# Side-chain changes in a nanobody designed against a non-heme iron oxygenase ferredoxin subunit

The starting design was a 114-residue nanobody (VHH), modelled with its three CDR loops and part of its framework against the ferredoxin subunit of a non-heme iron oxygenase. All structures and binding outcomes described here were computed, and none was tested by experiment.

Target sequence: MARFIEVARVEDVAPGTATVVQVGAAELALVNVNGTFFAIDNECTHRGGFLGEGEINTDWSDWAIECPLHGSVFDVRTGEVLNPPAPTPVRTYPVEVDGGVVKVSTE

Starting nanobody sequence: QVQLQESGGGLVQAGGSLRLSCAASGSTSGITGMGWYRQAPGKQREFVAISSPNAINYAGSVKGRFTISRDNAKNTVYLQMNSLEPEDTAVYYCNVPRGRKDYWGQGTQVTVSA

Modelled complex:
Amino acid sequence: MARFIEVARVEDVAPGTATVVQVGAAELALVNVNGTFFAIDNECTHRGGFLGEGEINTDWSDWAIECPLHGSVFDVRTGEVLNPPAPTPVRTYPVEVDGGVVKVSTE
Amino acid sequence: QVQLQESGGGLVQAGGSLRLSCAASGSTSGITGMGWYRQAPGKQREFVAISSPNAINYAGSVKGRFTISRDNAKNTVYLQMNSLEPEDTAVYYCNVPRGRKDYWGQGTQVTVSA
Repeated sequence: MARFIEVARVEDVAPGTATVVQVGAAELALVNVNGTFFAIDNECTHRGGFLGEGEINTDWSDWAIECPLHGSVFDVRTGEVLNPPAPTPVRTYPVEVDGGVVKVSTE
Repeated sequence: QVQLQESGGGLVQAGGSLRLSCAASGSTSGITGMGWYRQAPGKQREFVAISSPNAINYAGSVKGRFTISRDNAKNTVYLQMNSLEPEDTAVYYCNVPRGRKDYWGQGTQVTVSA
């Protein structure tokens, strides 16, 4: 059974924004896309920028998070690289929202 | 190129169920996520659900009522829609994320009558 850990309240992550959250030993980017939450590895696979400190680049798509360090772009739905220099995808994680609380599983 | 073909739409009374299917063909080896969006009359297209390699995610409005599943051998994604409400009436589109230009099916109409 997947174990979900509370990481944020819905009202604390505005639509169109991302933040950094901790789930056990894992550090993740939590991204609010139009009221739907997605979770991915926080560390960009290129040279380590933090995706939870990045911005959604709507010129790409509503799901495109841009690494603030070197501008790699990832799709938060799949973790895929949309724009280099990042060489590999980031991992995605299941998210549940229940009673105004955002929970994530890393298992 | 990926081609997406939806099926399973139709007319159903409130409280009913439908199961949508979407088969992908063409250059399918690069597909990692498959999902569903919908567009009601007079509204913008909205996210419904996605199945990705490590996670399944739903829009809050459908969580608990809709279930996405996948048959990777057939490159097919399904949407089981239970407890349908009139507000679920929309054209449902199959989607494969691709960055600037996602792949989309032509859509299948779901109509839920009171």

Residues are numbered sequentially along each chain, without an antibody scheme. In CDR2, Ser52 hydrogen-bonded to target Thr92, Asn54 lay against target Arg91, Ala55 covered target Thr92 to Pro94, and Asn57 met target Phe38. The binder's Tyr37, Ile50, Pro97 and Asp102 surrounded target Arg77. Elsewhere, Thr32 hydrogen-bonded to target Glu80, Arg100 leaned on target Trp60, and framework Phe47 rested on the target's strand residues Thr36 and Phe38.

Trial 1. Ser52→Asn left predicted binding about the same. This CDR2 position exchanged its hydrogen bond to target Thr92 for one to the backbone of target Arg77, while binder Asn57 lost contact with target Phe38. The trade appeared roughly even, and the starting design remained the running best.

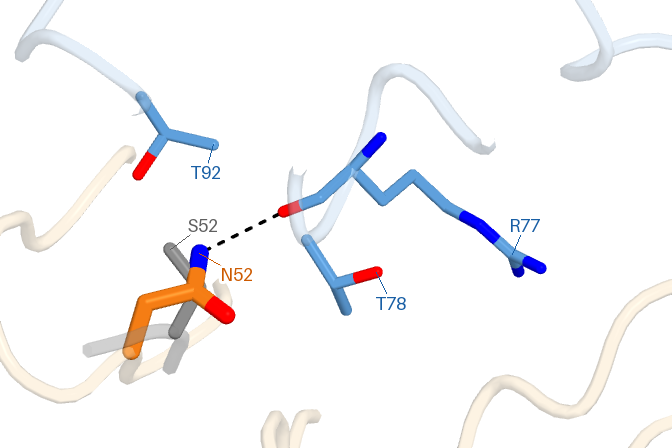
Ser52→Asn beside target Arg77, Thr78 and Thr92, with the old side chain in gray, the new one in orange and target residues in blue. In every panel, a dashed line is a polar contact in that particular model; the text counts only contacts that most of the models share.

Trial 2. Gly33→Asp + Ala59→Thr + Pro97→Asp + Arg98→Ile was predicted to weaken binding greatly. Pro97 in CDR3 had rested against target Arg77 and Thr78, whereas the other replaced residues made little or no contact. The variant could not be placed reliably and was dropped. Replacing the proline with an acid near target Asp75 may have hurt, but no change was isolated.

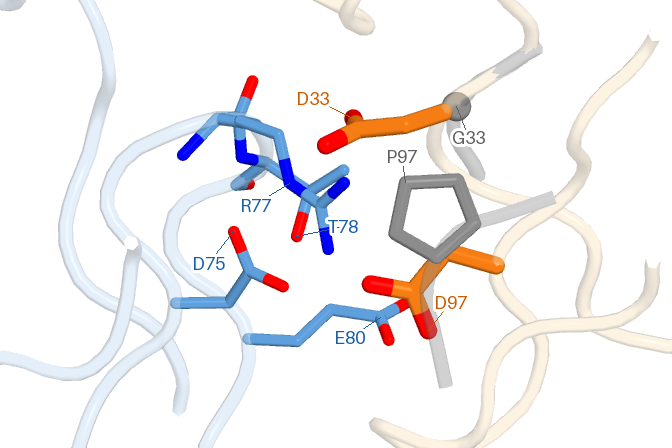
Pro97→Asp and Gly33→Asp laid onto the earlier design's pose, with target Asp75, Arg77, Thr78 and Glu80.

Trial 3. Ser52→Thr + Asn95→Asp + Arg98→Thr + Gly99→Asn gave a large predicted loss and was discarded. Ser52 had hydrogen-bonded to target Thr92, while the replaced CDR3 residues had at most grazed the target. No dependable binding arrangement emerged, so the loss could not be traced to a particular contact.

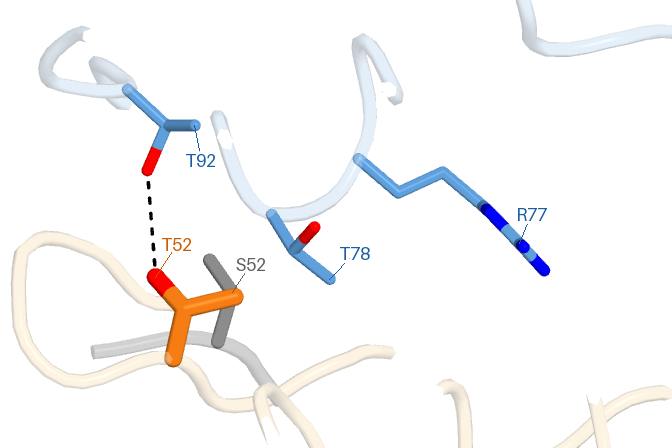
Ser52→Thr with target Arg77, Thr78 and Thr92.

Trial 4. Asn54→Trp was predicted to strengthen binding. Asparagine at this CDR2 position had lain against target Arg91 alone, whereas tryptophan also covered target Thr92. A broad indole ring can shield the aliphatic parts of arginine and threonine, which probably outweighed the loss of contact between binder Asn57 and target Phe38. The variant became the running best.

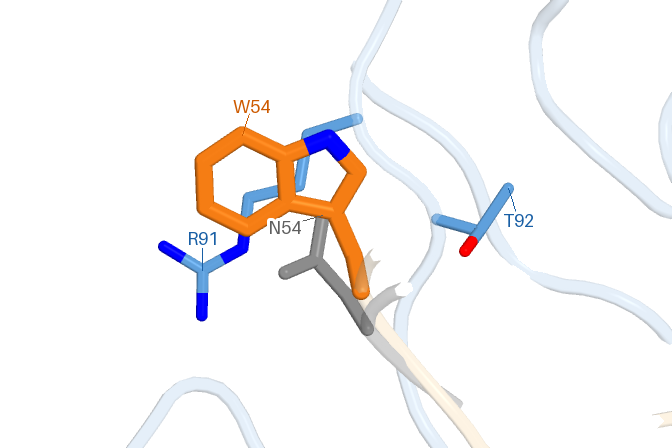
Asn54→Trp with target Arg91 and Thr92.

Trial 5. Ala55→Ser brought a predicted gain and was carried forward with Trp54. Alanine had sat against target Thr92, Tyr93 and Pro94. Serine stayed against the latter two and hydrogen-bonded to Thr92. Its hydroxyl apparently supplied a polar partner for this target loop while adding little bulk.

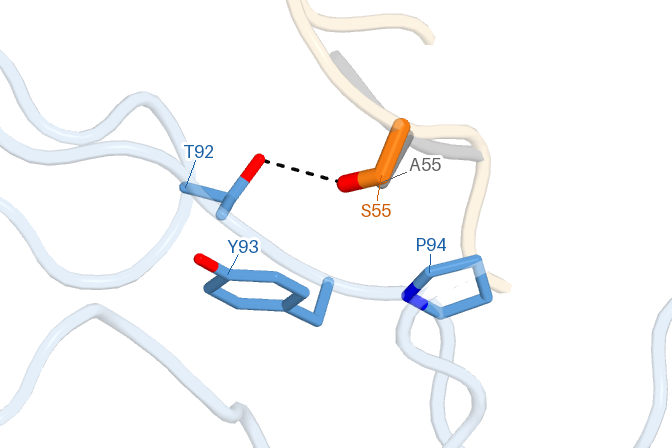
Ala55→Ser with target Thr92, Tyr93 and Pro94.

Trial 6. Trp54→Val + Asn57→Gln + Gly99→Phe + Arg100→Phe produced a large predicted loss. In the running best, Asn57 now hydrogen-bonded to the backbone of target Val95, and Arg100 to that of target Asp59. The changes replaced both residues and removed the indole over target Arg91, any of which could have mattered. The variant had no trustworthy placement and was set aside.

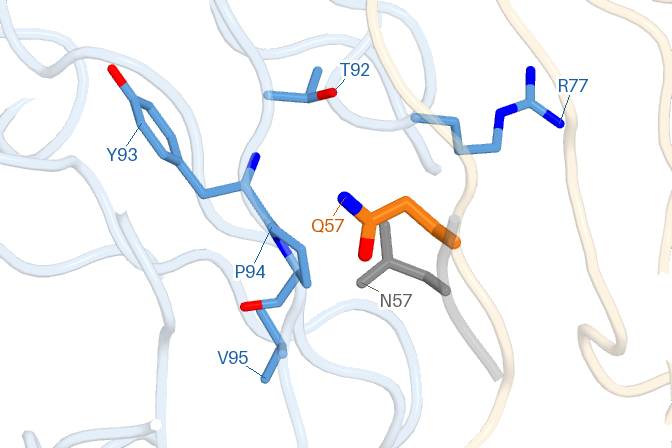
Asn57→Gln with target Arg77 and Thr92 to Val95.

Trial 7. Ser55→Gly + Ile56→Val + Asn57→Thr + Asn95→Gly was predicted to weaken binding sharply and was not kept. Gly55 made no lasting contact, Thr57 lay against target Phe38 instead of bonding to target Val95, and Gly95 lacked the hydrogen bond that binder Asn95 had made to target Arg77. Position 56 still only brushed target Pro94. The combined loss of hydrogen bonds was a plausible cause.

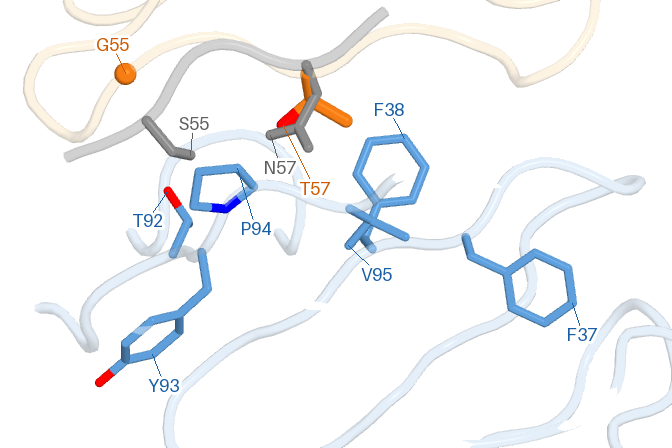
Asn57→Thr and Ser55→Gly with target Phe38 and Thr92 to Val95.

Trial 8. Ser55→Asp + Asn57→Ser + Gly99→Tyr + Arg100→Lys led to a large predicted loss, leaving the running best unchanged. The replaced residues had provided hydrogen bonds to target Thr92, Val95 and Asp59. Charge at the close-fitting position 55 or bulk at position 99 may also have interfered, but the modelled complex was too uncertain to show new contacts.

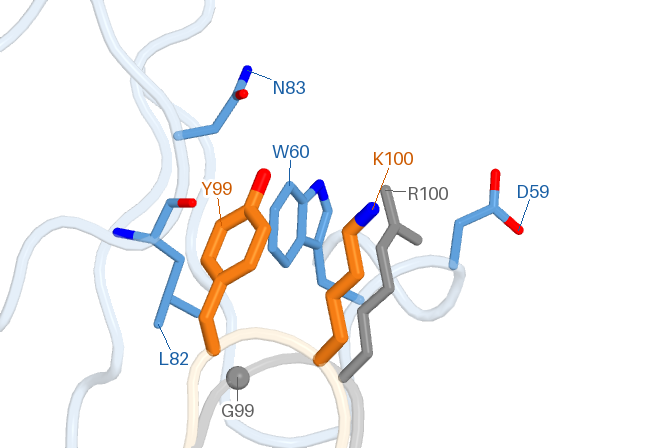
Arg100→Lys and Gly99→Tyr laid onto the earlier design's pose, with target Asp59, Trp60, Leu82 and Asn83.

Trial 9. Asn57→Ser alone was predicted to weaken binding and was not adopted. The hydrogen bond to the backbone of target Val95, a strand residue, gave way to a glancing contact with target Phe38. Serine was probably too short to reach the backbone as the amide had.

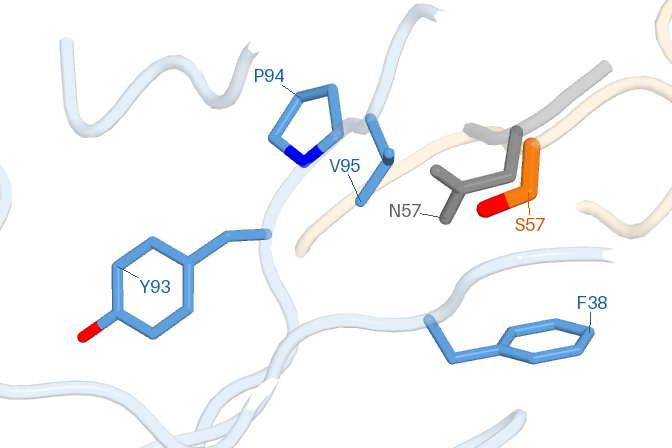
Asn57→Ser with target Phe38, Tyr93, Pro94 and Val95.

Trial 10. With Asn57→Met, the predicted loss was large. Methionine settled against target Pro94 and Val95 but made no backbone hydrogen bond. Together with trial 9, this suggested that the site needed a polar group at a suitable distance, for which nonpolar contact was no substitute. Asn57 was retained.

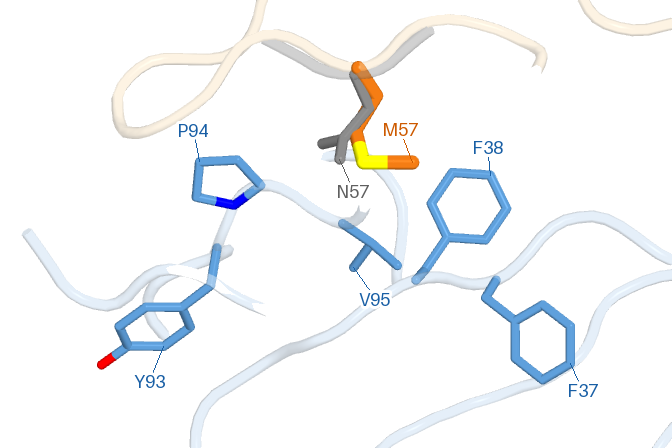
Asn57→Met with target Phe38, Tyr93, Pro94 and Val95.

Trial 11. Trp54→Leu + Ser55→Lys + Pro97→Glu + Gly99→Glu was predicted to weaken binding severely and was rejected. Trp54 and Ser55 had covered target Arg91 to Pro94, and Pro97 had met target Arg77 and Thr78. Disturbing both patches while adding charges may explain why the variant found no well-defined position on the target.

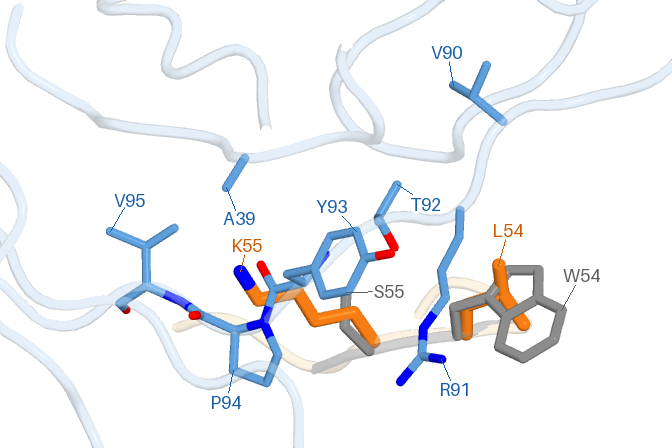
Ser55→Lys and Trp54→Leu laid onto the earlier design's pose, with target Ala39 and Val90 to Val95.

Trial 12. Ser52→Ala made no appreciable difference to predicted binding. By this stage Ser52 hydrogen-bonded to the backbone of target Arg77 and lay against target Thr78, and alanine kept only the latter contact. In keeping with trial 1, the hydroxyl seemed dispensable. The running best kept serine.

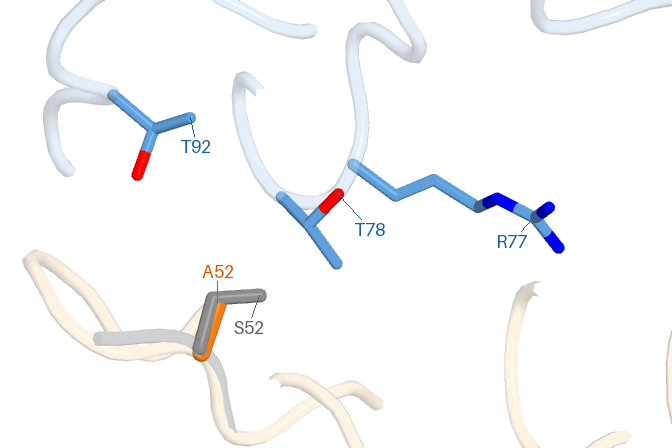
Ser52→Ala with target Arg77, Thr78 and Thr92.

Trial 13. Thr28→Val + Thr32→Ala + Arg98→Gly + Gly99→Lys yielded a predicted gain and became the running best. In CDR1, Ala32 lay against target Thr78 and Glu80, where threonine had met only Glu80, and position 28 still had no consistent contact. In CDR3, Gly98 and Lys99 only skimmed the surface around target Leu82, and binder Arg100 lost its contacts with target Asp59 and Trp60. A closer CDR1 fit or a rearranged CDR3 could have helped, but this trial did not separate them.

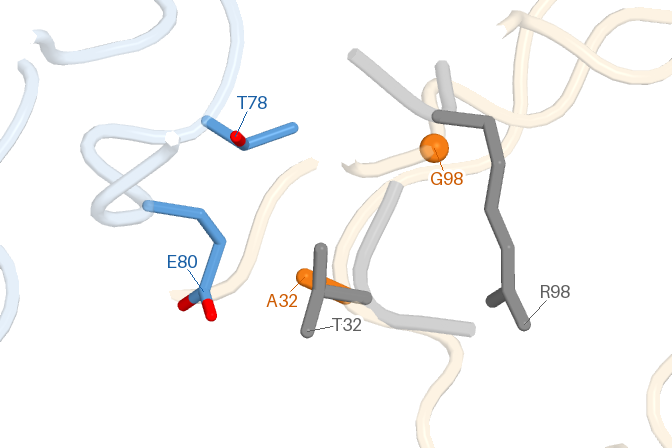
Thr32→Ala and Arg98→Gly with target Thr78 and Glu80.

Trial 14. Ser55→Arg caused a large predicted loss. Serine had nestled against target Thr92, Tyr93 and Pro94 and hydrogen-bonded to Thr92, whereas arginine left the binder without a reliable placement. The long, positive side chain probably could not fit this shallow site near target Arg91. Ser55 stayed.

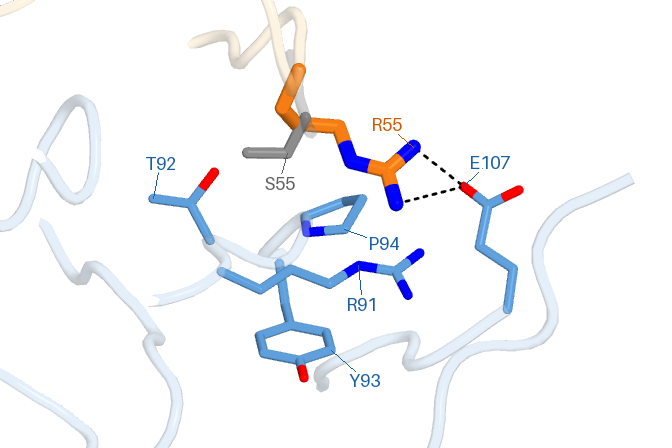
Ser55→Arg with target Arg91 to Pro94 and Glu107.

Trial 15. Gly98→Arg, a return to the starting residue, was predicted to weaken binding. Both residues made only marginal contact with target Leu82, so the contacts did not explain the result. The reversal suggested that Gly98 had contributed to the gain in trial 13, perhaps through the backbone conformations glycine allows, and it was kept.

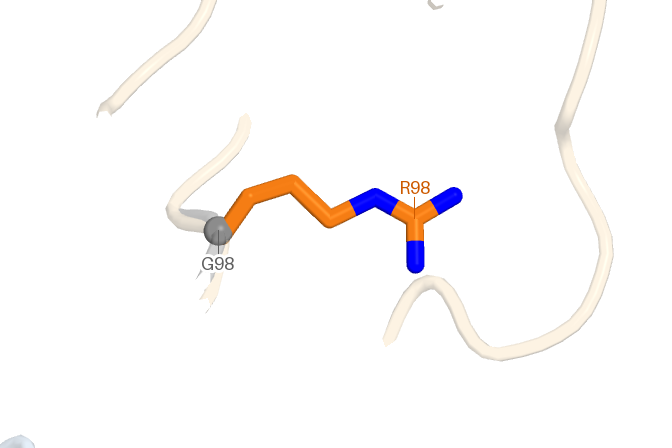
Gly98→Arg, with no target residue near enough to be drawn.

Trial 16. Trp54→Asn, also a return to the starting residue, gave a predicted loss. Asparagine kept the contact with target Arg91 but gave up target Thr92. This mirrored trial 4 and supported the inference that the ring's wider coverage mattered. Trp54 remained in the running best.

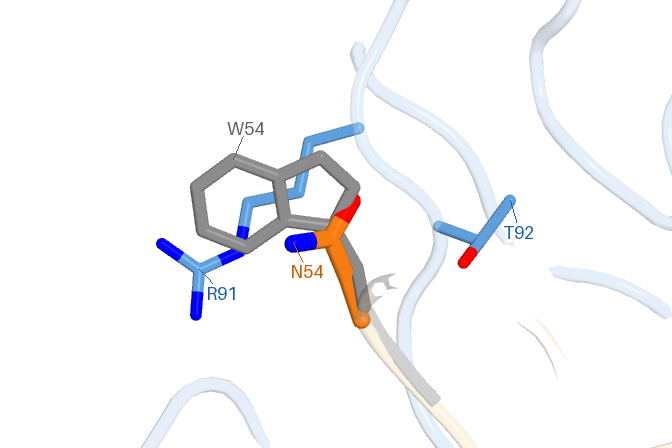
Trp54→Asn with target Arg91 and Thr92.

Trial 17. Ala32→Thr + Trp54→Asn + Ser55→Ala + Lys99→Leu was predicted to weaken binding greatly and was not carried forward. Position 32 lost target Thr78, and Ala55 kept only a faint contact with target Thr92. Asn54 left target Arg91 and Thr92 to hydrogen-bond with the backbone of target Thr78 and Val90, while Leu99 lay against target Trp60 and Leu82. These new contacts apparently did not make up for those lost.

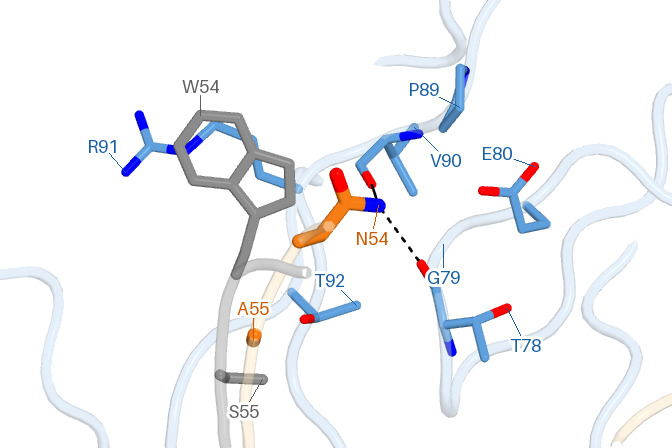
Trp54→Asn and Ser55→Ala with target Thr78, Glu80, Val90, Arg91 and Thr92.

The best design overall came from trial 13 and carried Thr28→Val + Thr32→Ala + Asn54→Trp + Ala55→Ser + Arg98→Gly + Gly99→Lys. It showed a large predicted gain over the starting design, and its interface was modelled with confidence.

Final nanobody sequence: QVQLQESGGGLVQAGGSLRLSCAASGSVSGIAGMGWYRQAPGKQREFVAISSPWSINYAGSVKGRFTISRDNAKNTVYLQMNSLEPEDTAVYYCNVPGKRKDYWGQGTQVTVSA

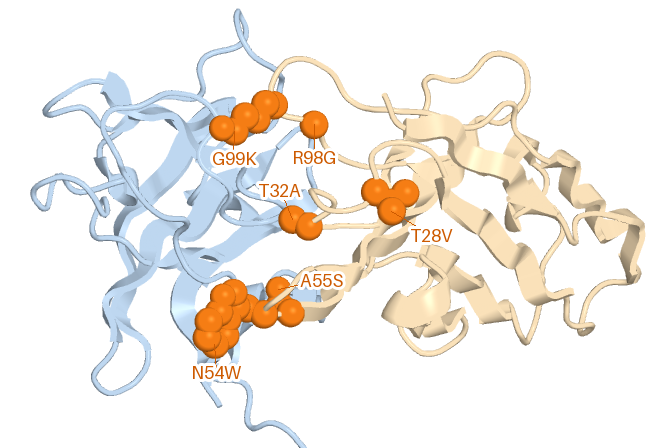
The whole final complex, with the target in pale blue, the binder in pale orange and side chains that differ from the start as orange spheres.

Against this target, the predictions favored a CDR2 fitted closely to target Arg91 through Val95. That meant a broad aromatic ring at position 54 over target Arg91 and Thr92, a small hydroxyl side chain at 55 bonding to target Thr92, and asparagine at 57 reaching the backbone of target Val95. Single changes supported each preference, as well as glycine over arginine at 98. Position 52 tolerated serine, asparagine or alanine, while Val28, Ala32 and Lys99 were never tested individually.

The final model also kept target Arg77 enclosed, with a hydrogen bond from Tyr37, a salt bridge from Asp102 (despite nearby target Asp75) and nonpolar contact from Ile50 and Pro97. In the framework, Tyr37 also met target Trp63, Phe47 covered target Thr36 and Phe38, and Lys63 paired with target Glu96. None of these binder residues was varied alone, so their value was inferred from contacts. The predictions disfavored arginine at 55, serine or methionine at 57, and every combination that put a charge at 55 or an acid in place of Pro97.